# An antibody against primosomal replication protein N, side chain by side chain

Primosomal replication protein N, here from Gammaproteobacteria, helps bacteria restart stalled DNA replication. The site in question spans a short helix, the charged loop after it, neighboring strands and the C-terminal tail.

Target sequence: MARNQVLIEGRVSRAAQLRQSPAGIPIARFVLDHYSEQTQAGMRRQSRLRIAVIAAGTGLAEQAGRLERDDGVRVSGFLSRADSRSGDQRLVIHAEHIEYTGLEGSGD

Starting antibody Fv: VH: QVQLQQSGPRLVRPSQTLSLTCAISGDSITKGNRDSNWIRQSPSRGLEWLGYTRSGIFPKNDYAVSVKSRITVNPDTSRNQFTLQLNSVTPEDTALYYCARTRGFIPFKYWGQGTLVTVSS VL: QSALTQPASVSGSPGQSITISCTGTSSDIGGNNFVSWYQQHPDKAPKVLLYYVNKRPSGVSSRFSGSKSGNTASLTISGLQAEDQADYHCSSETSSGIIVFGGGTKLTVL

Folding the sequences together gives this model.
Amino acid sequence: MARNQVLIEGRVSRAAQLRQSPAGIPIARFVLDHYSEQTQAGMRRQSRLRIAVIAAGTGLAEQAGRLERDDGVRVSGFLSRADSRSGDQRLVIHAEHIEYTGLEGSGD
Amino acid sequence: QVQLQQSGPRLVRPSQTLSLTCAISGDSITKGNRDSNWIRQSPSRGLEWLGYTRSGIFPKNDYAVSVKSRITVNPDTSRNQFTLQLNSVTPEDTALYYCARTRGFIPFKYWGQGTLVTVSS
Amino acid sequence: QSALTQPASVSGSPGQSITISCTGTSSDIGGNNFVSWYQQHPDKAPKVLLYYVNKRPSGVSSRFSGSKSGNTASLTISGLQAEDQADYHCSSETSSGIIVFGGGTKLTVL
């Protein structure tokens, strides 16, 4: 069976939008901004992306619903297209776990 | 800029219903990521969470076991406020009552000014 | 109906560090990171100091820090100042979503 796992850290660029699926399952969608420096072939590379994160189910969607703009998060899950029927090529992360890593700002 | 302003009577007779109101300014009661809570404080029990109401697409109410049979917390969207009703009060319900609202992962970011309610004959 | 256990009082001198403990169970403090701390001066509403164990809201001094080990959460105040004299309350969410508070700790600055 092919593997599809991603782990990424970033900041929330827009607070979660909440909805229900047709089956009544809670769903939260937020947008994660990522920036890091990586090494590829011995060369330093900037990695910068914005990706939607889908959290489904009572526990995970509620957790994601607490996220505010600029909150730090670590998300694990799998990648998929946003909508395979529409021809939309944009990727989303279907979250399996979301960890809150903090709100960046002055503490004083 | 978010402010919570409490109002309600300060004296309630035993067996009656205690009713308090919390008016919100600078934020909306209808935000789904905001829980609207009531908390009370007494010398013998300290701070005690009573319950909340959550508006929006996933509405939810939840209450502390100790008061669950007697409490109701309701939103009033037309007045941008929420209320506490606590039925069948006894002198043990004498306390300083606060309303409080969530912000993100902060359960009680915004607090009202407090209302000291005395239950006695 | 679980209560979190805090010491009734703690004291310290200006400039010292003090730690206030908050002990619960595996179904509250031990089971998740929804732990928060509130400072309350006399005749005033509580004010959040820390949330999610160790996160500071904007405007809260870096002198306040938090940690958790097992079923015990800790608030540490470094560089103690006269205005730190207040009551301190911990709070946690249980696995069932019920919110509980500790009994409160009176901090005296000598």

Every structure and outcome here was computed, and none was measured in a lab. HC and LC mark the antibody's heavy and light chains, and residues without a prefix belong to the target. Numbering runs sequentially along each chain.

In the starting model, HC N33, HC R34, HC R103 and HC G104 converged on E68, while HC R54 paired with E62 and LC E93 with R66. HC F105, LC Y51 and LC Y52 gathered around Y100.

## The charged helix and its surroundings

In the first candidate, HC N33K + HC G56S + LC E93S, predicted recognition of the target was poorer than at the start. HC N33 in CDR-H1 had hydrogen-bonded to E68, and LC E93 in CDR-L3 had formed a salt bridge with R66; HC G56 in CDR-H2 had no regular partner. No reliable pose emerged, but removing the charge opposite R66 was a plausible cost.

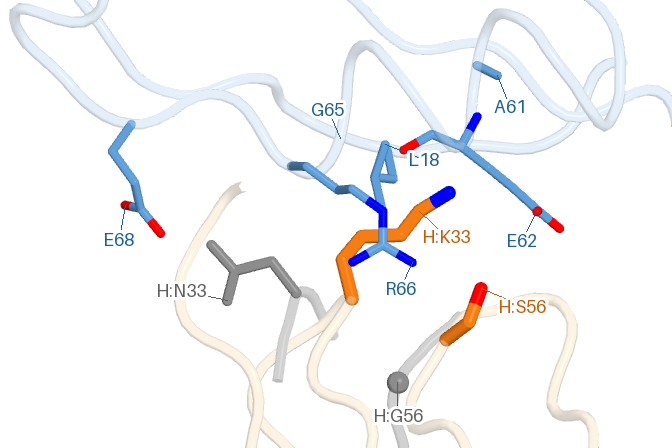
HC N33K + HC G56S near E62, G65 and E68, with old side chains gray, new ones orange and target residues blue. In every panel, a dashed line is a polar contact in that particular model; the text goes by what most predictions agree on, which may be fewer bonds.

Predicted binding by HC N33K + HC R103H trailed that of the starting design. HC R103 in CDR-H3 had made a salt bridge with E68, which a shorter, mostly neutral histidine would struggle to keep. The new contacts were too uncertain to read.

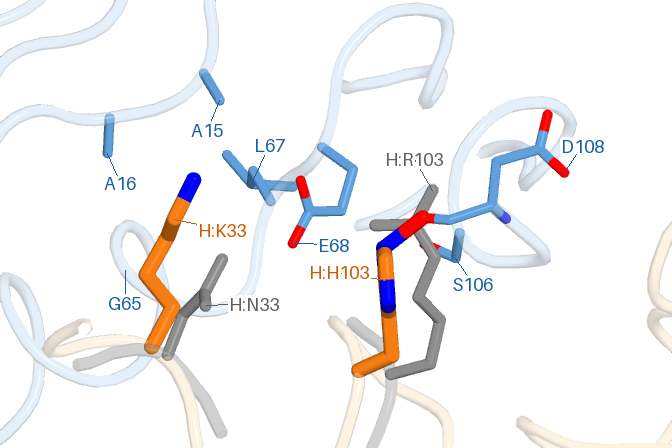
HC N33K + HC R103H near G65, L67 and E68.

Against the start, LC Y52Q + LC P57S in CDR-L2 was predicted to lose heavily on binding. LC Y52 had rested against Y100, whereas the proline had no lasting contact. The missing ring was the likelier cause, though the model could not place this candidate confidently.

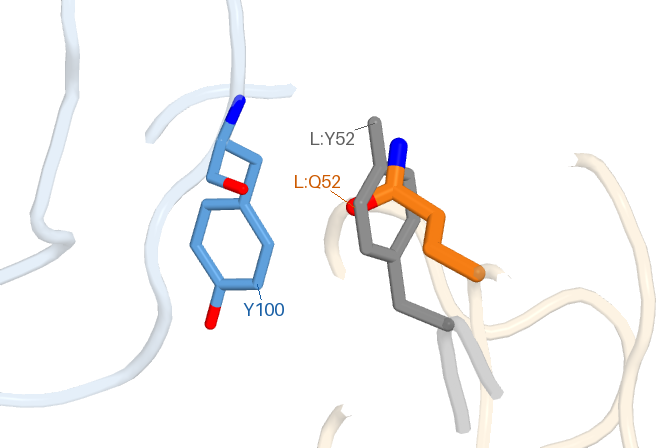
LC Y52Q beside Y100.

For HC R54Y + LC E93T, the computed binding verdict was strongly unfavorable. HC R54 in CDR-H2 and LC E93 had matched opposite charges on the helix, E62 and R66. Neutral replacements cannot form those salt bridges, which may explain why no dependable pose appeared.

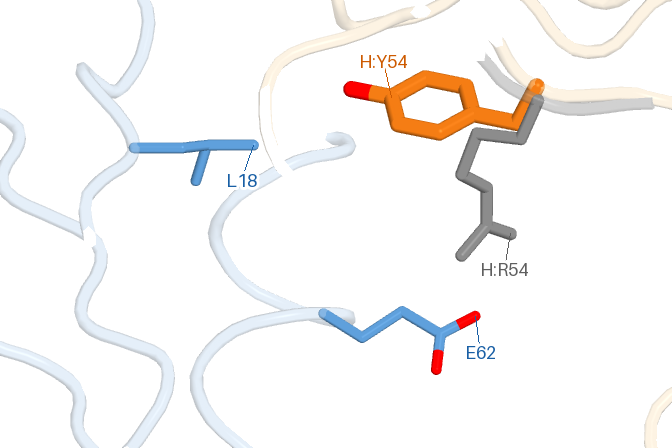
HC R54Y laid onto the earlier pose, near L18 and E62.

## The aromatic cluster at Y100

With HC F105D + LC Y52W, modelled recognition was far poorer than at the start. HC F105 in CDR-H3 had nestled against R66, L67 and Y100. Aspartate would put a charge on that partly nonpolar surface, and tryptophan might crowd Y100, but the uncertain pose confirmed neither idea.

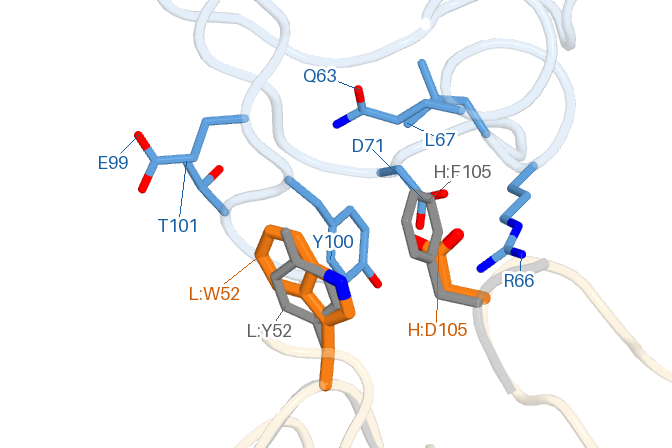
HC F105D + LC Y52W laid onto the earlier pose, near R66, L67 and Y100.

Predicted binding by LC F34L + LC Y52A fell short of the starting design's. LC F34 in CDR-L1 had only grazed R66, so trimming the tyrosine beside Y100 to a methyl group seemed the greater loss. The new arrangement was unresolved.

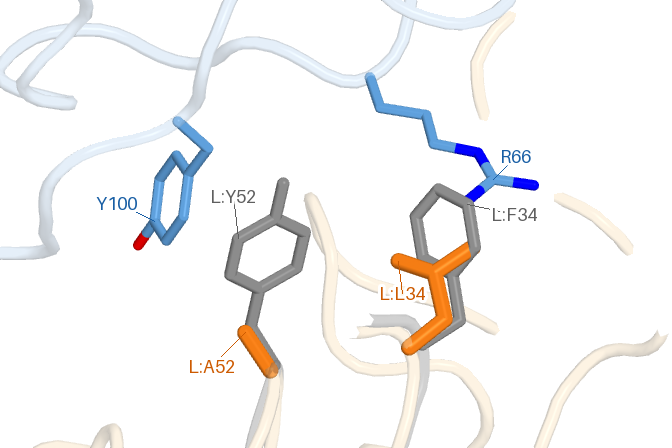
LC F34L + LC Y52A with R66 and Y100.

Compared with the start, HC N33Q + HC R34N + HC F105L was expected to lose by a wide margin on binding. It altered two CDR-H1 partners of E68, removing the charge of one, and took away the ring against L67 and Y100. Without a trustworthy structure, the blame could not be divided.

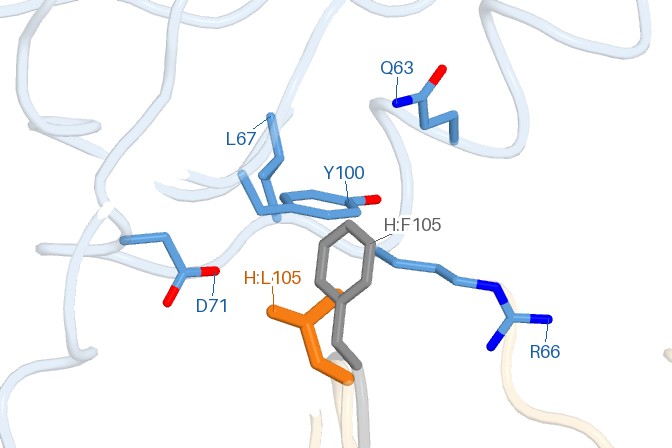
HC F105L near R66, L67 and Y100.

The predicted verdict on HC G104N + HC F105H + LC Y52M was also strongly unfavorable. HC G104 in CDR-H3 had bonded to E68 through its backbone, perhaps helped by glycine's flexibility. The other substitutions gave Y100 a more polar ring and a flexible chain as neighbors. No clear pose formed, and the start remained the best design so far.

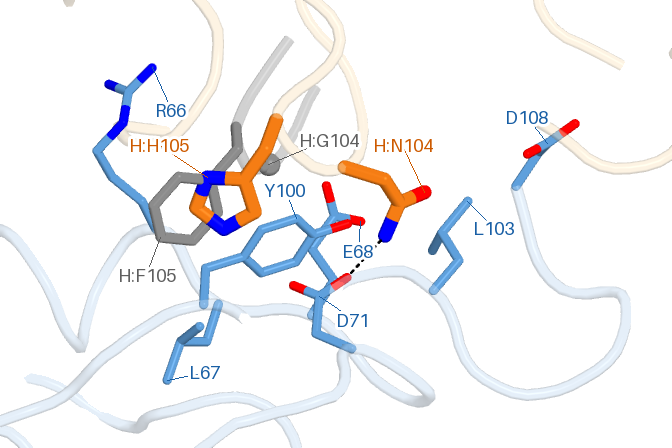
HC G104N + HC F105H near L67, E68 and Y100.

## Along the helix, from Q63 to R66

In the HC F58L + HC F105Y + HC K109L candidate, predicted recognition was better. HC Y105 kept the packing against R66, L67 and Y100 and added a hydrogen bond to the Q63 backbone. In CDR-H2, HC L58 retained L18 and Q20 but let go of R19 and P26, while HC position 109 in CDR-H3 had no steady contact either way. The added hydroxyl was an appealing explanation, though it was not tested alone. All three substitutions were carried forward.

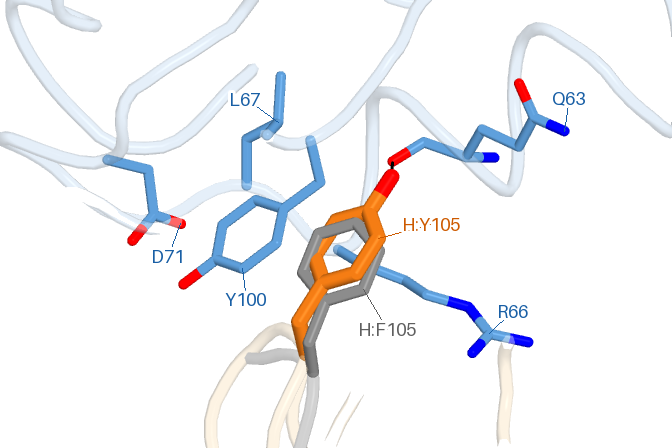
HC F105Y among Q63, R66, L67 and Y100.

Modelled binding by HC N33S + HC D35T surpassed that of the best design so far. Serine traded the hydrogen bond with E68 for one to the G65 backbone, and its CDR-H1 neighbor at HC position 35 remained without a stable partner. Elsewhere, HC I57 reached L18, and HC R103 gained a salt bridge with D71 and a bond to the R69 backbone. The loops may have settled more closely against the target. Both substitutions stayed.

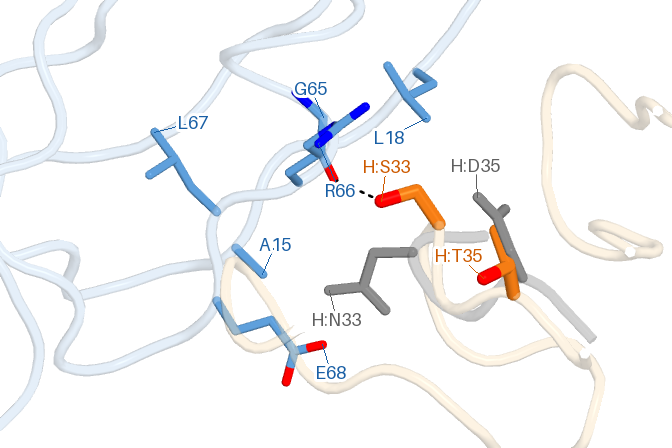
HC N33S + HC D35T near G65 and E68.

Against that updated design, HC Y105F + LC Y52N was predicted to lose badly on binding. It removed the hydroxyl that reached Q63 and one ring beside Y100, leaving no credible pose. Since phenylalanine had supported the starting interface, suspicion fell more on the LC change.

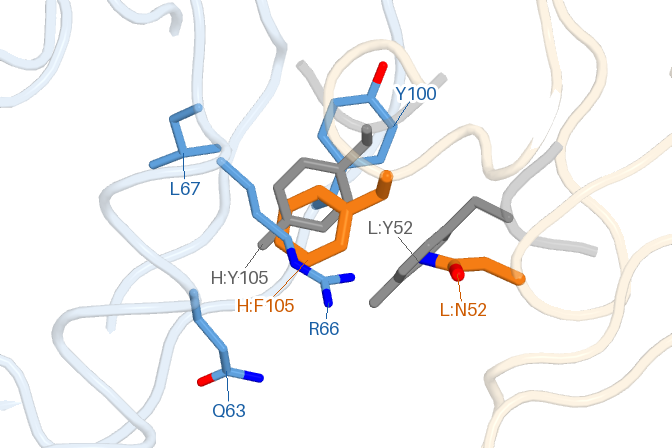
HC Y105F + LC Y52N near Q63 and Y100.

For HC S33K + HC Y105F + LC E93S, the computed binding verdict was unfavorable. Lysine bonded to the backbones of A16, G65 and L67, but HC R34 lost its salt bridge with E68. HC F105 kept its packing without the Q63 bond, and LC S93 no longer held R66. The new contacts apparently could not repay these losses.

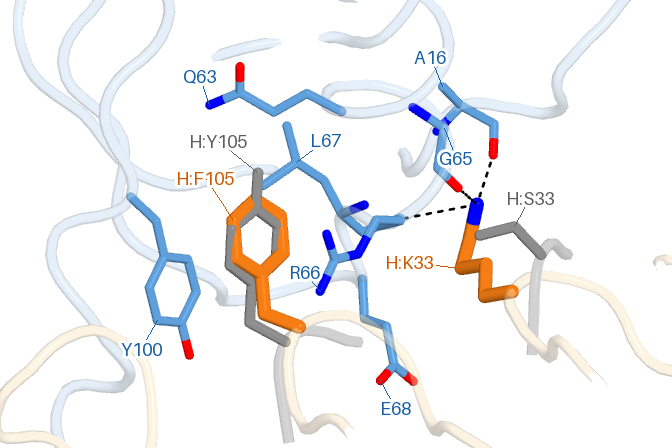
HC S33K + HC Y105F near A16, Q63, G65 and L67.

With LC F34L + LC I99Y, predicted recognition improved. LC F34 had by then been packing against R66; leucine only brushed it, as did the new CDR-L3 tyrosine, where isoleucine had made no steady contact. These light touches did not explain the gain. It may have been indirect, as HC L58 now met E62 and the HC G104 backbone bonded to R66. The pair joined the best design so far.

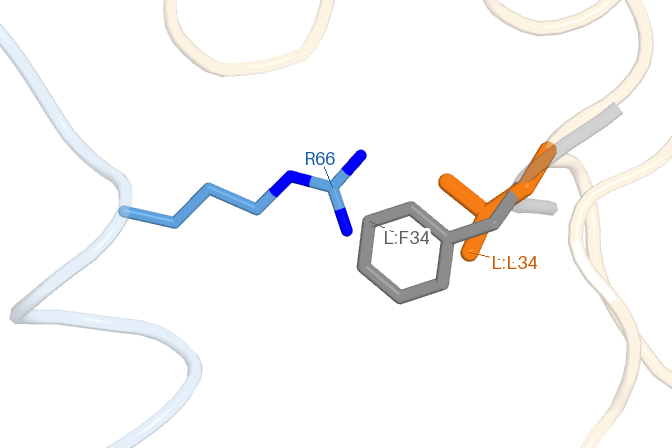
LC F34L beside R66.

## The E68 loop and the C-terminal tail

Predicted binding by HC R34H + HC I57V + HC T102N lagged behind the best design so far. Histidine reduced the E68 salt bridge to a hydrogen bond. In CDR-H2, valine lay against L18, R19 and P26, whereas isoleucine had met G65. HC position 102 in CDR-H3 still had no steady contact, but nearby HC G104 lost both backbone bonds. A new salt bridge from HC K31 to E68 seemingly did not compensate.

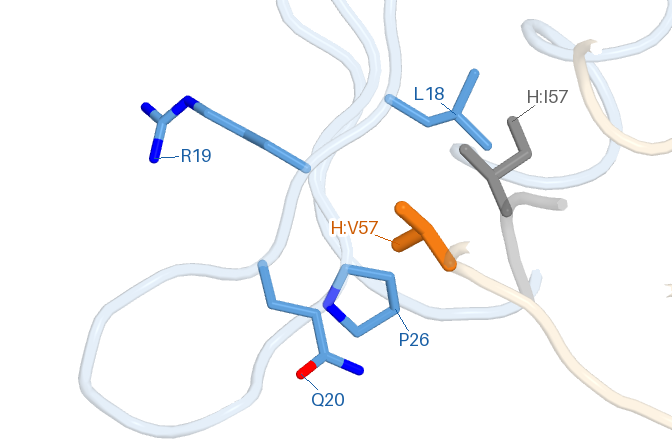
HC I57V near L18, R19 and P26, with the old binder laid onto the new pose.

Against the best design so far, HC G32P + HC R34H was expected to lose on binding. Proline gave CDR-H1 a new contact with L18, but histidine scarcely reached E68. HC S33 shifted from G65 to R66 and E68, and HC R103 lost R69 and D71, suggesting a disturbed polar network.

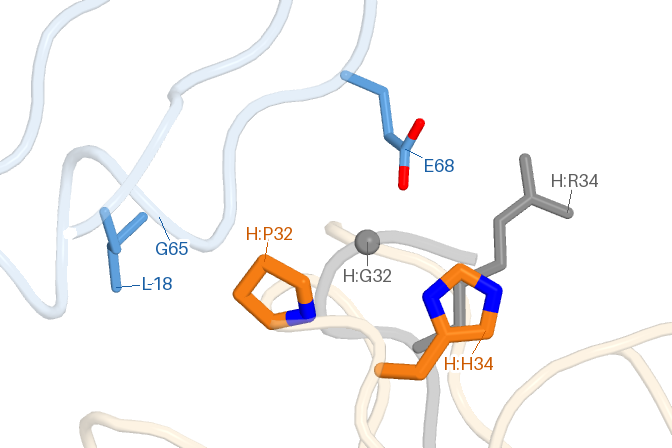
HC G32P + HC R34H near L18, G65 and E68.

The modelled binding verdict on LC Y52W + LC N54R + LC R56G, all in CDR-L2, was unfavorable. Tryptophan still lay against Y100, and LC R54 turned a glancing contact with D108 into a salt bridge. However, LC R56 had already paired with D108, besides packing against G107 and bonding to it backbone to backbone. Glycine merely skimmed the tail, so relocating the charge probably restored only part of that grip.

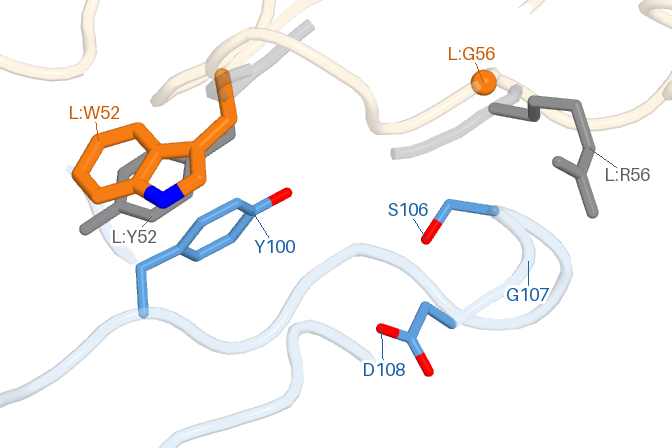
LC Y52W + LC R56G near Y100, G107 and D108.

In the HC R34H + LC P57L candidate, predicted recognition was poorer. Histidine again hardly met E68, and leucine lost the proline's faint contact with S106. The pose shifted, adding CDR-H2 packing but breaking the bonds from HC S33 to G65 and HC R103 to R69. Every candidate replacing HC R34 had fared worse, which implicated its salt bridge, although it was never changed alone.

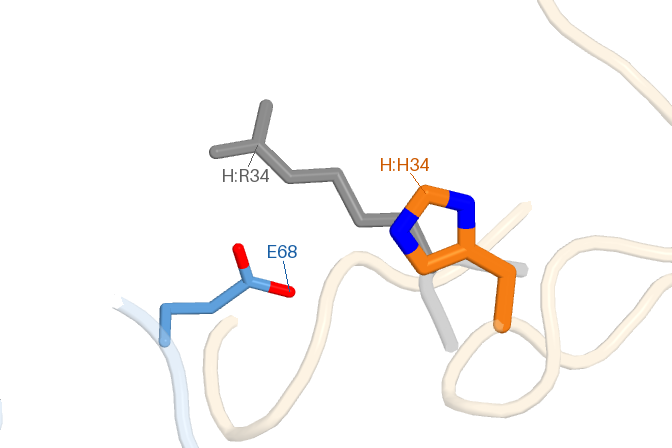
HC R34H beside E68.

## The whole interface

The best design overall carried HC N33S + HC D35T + HC F58L + HC F105Y + HC K109L + LC F34L + LC I99Y. Its interface was modelled with confidence, and its predicted binding was far better than the start's.

Final sequence: VH: QVQLQQSGPRLVRPSQTLSLTCAISGDSITKGSRTSNWIRQSPSRGLEWLGYTRSGILPKNDYAVSVKSRITVNPDTSRNQFTLQLNSVTPEDTALYYCARTRGYIPFLYWGQGTLVTVSS VL: QSALTQPASVSGSPGQSITISCTGTSSDIGGNNLVSWYQQHPDKAPKVLLYYVNKRPSGVSSRFSGSKSGNTASLTISGLQAEDQADYHCSSETSSGIYVFGGGTKLTVL

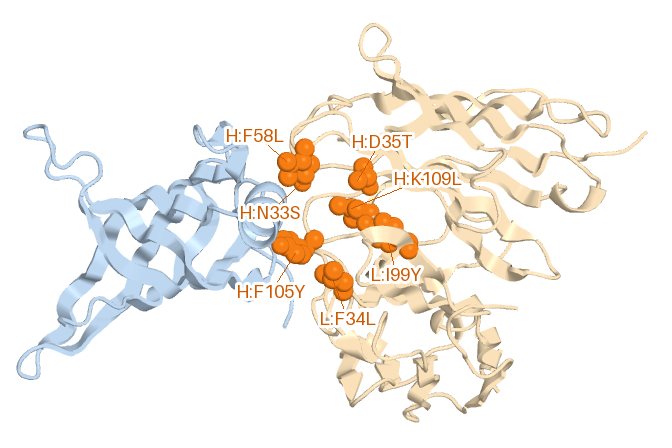
The final complex, with the target pale blue, the binder pale orange and side chains that differ from the start as orange spheres.

The predictions favored matched charges on long side chains: HC R34 and HC R103 at E68, the latter also reaching D71, with HC R54 at E62, LC R56 at D108 and LC E93 at R66. Around Y100, they favored keeping LC Y51 and LC Y52 alongside HC Y105, whose tyrosine could both pack and bond to the helix. Small residues, HC S33 and HC G104, suited close hydrogen bonding from G65 to E68.

Because substitutions came in groups, each preference remains an inference. On that evidence, the changes to avoid are neutralizing the salt bridges, replacing LC Y52, putting lysine or glutamine at HC position 33, and giving up the six-membered aromatic ring at HC position 105.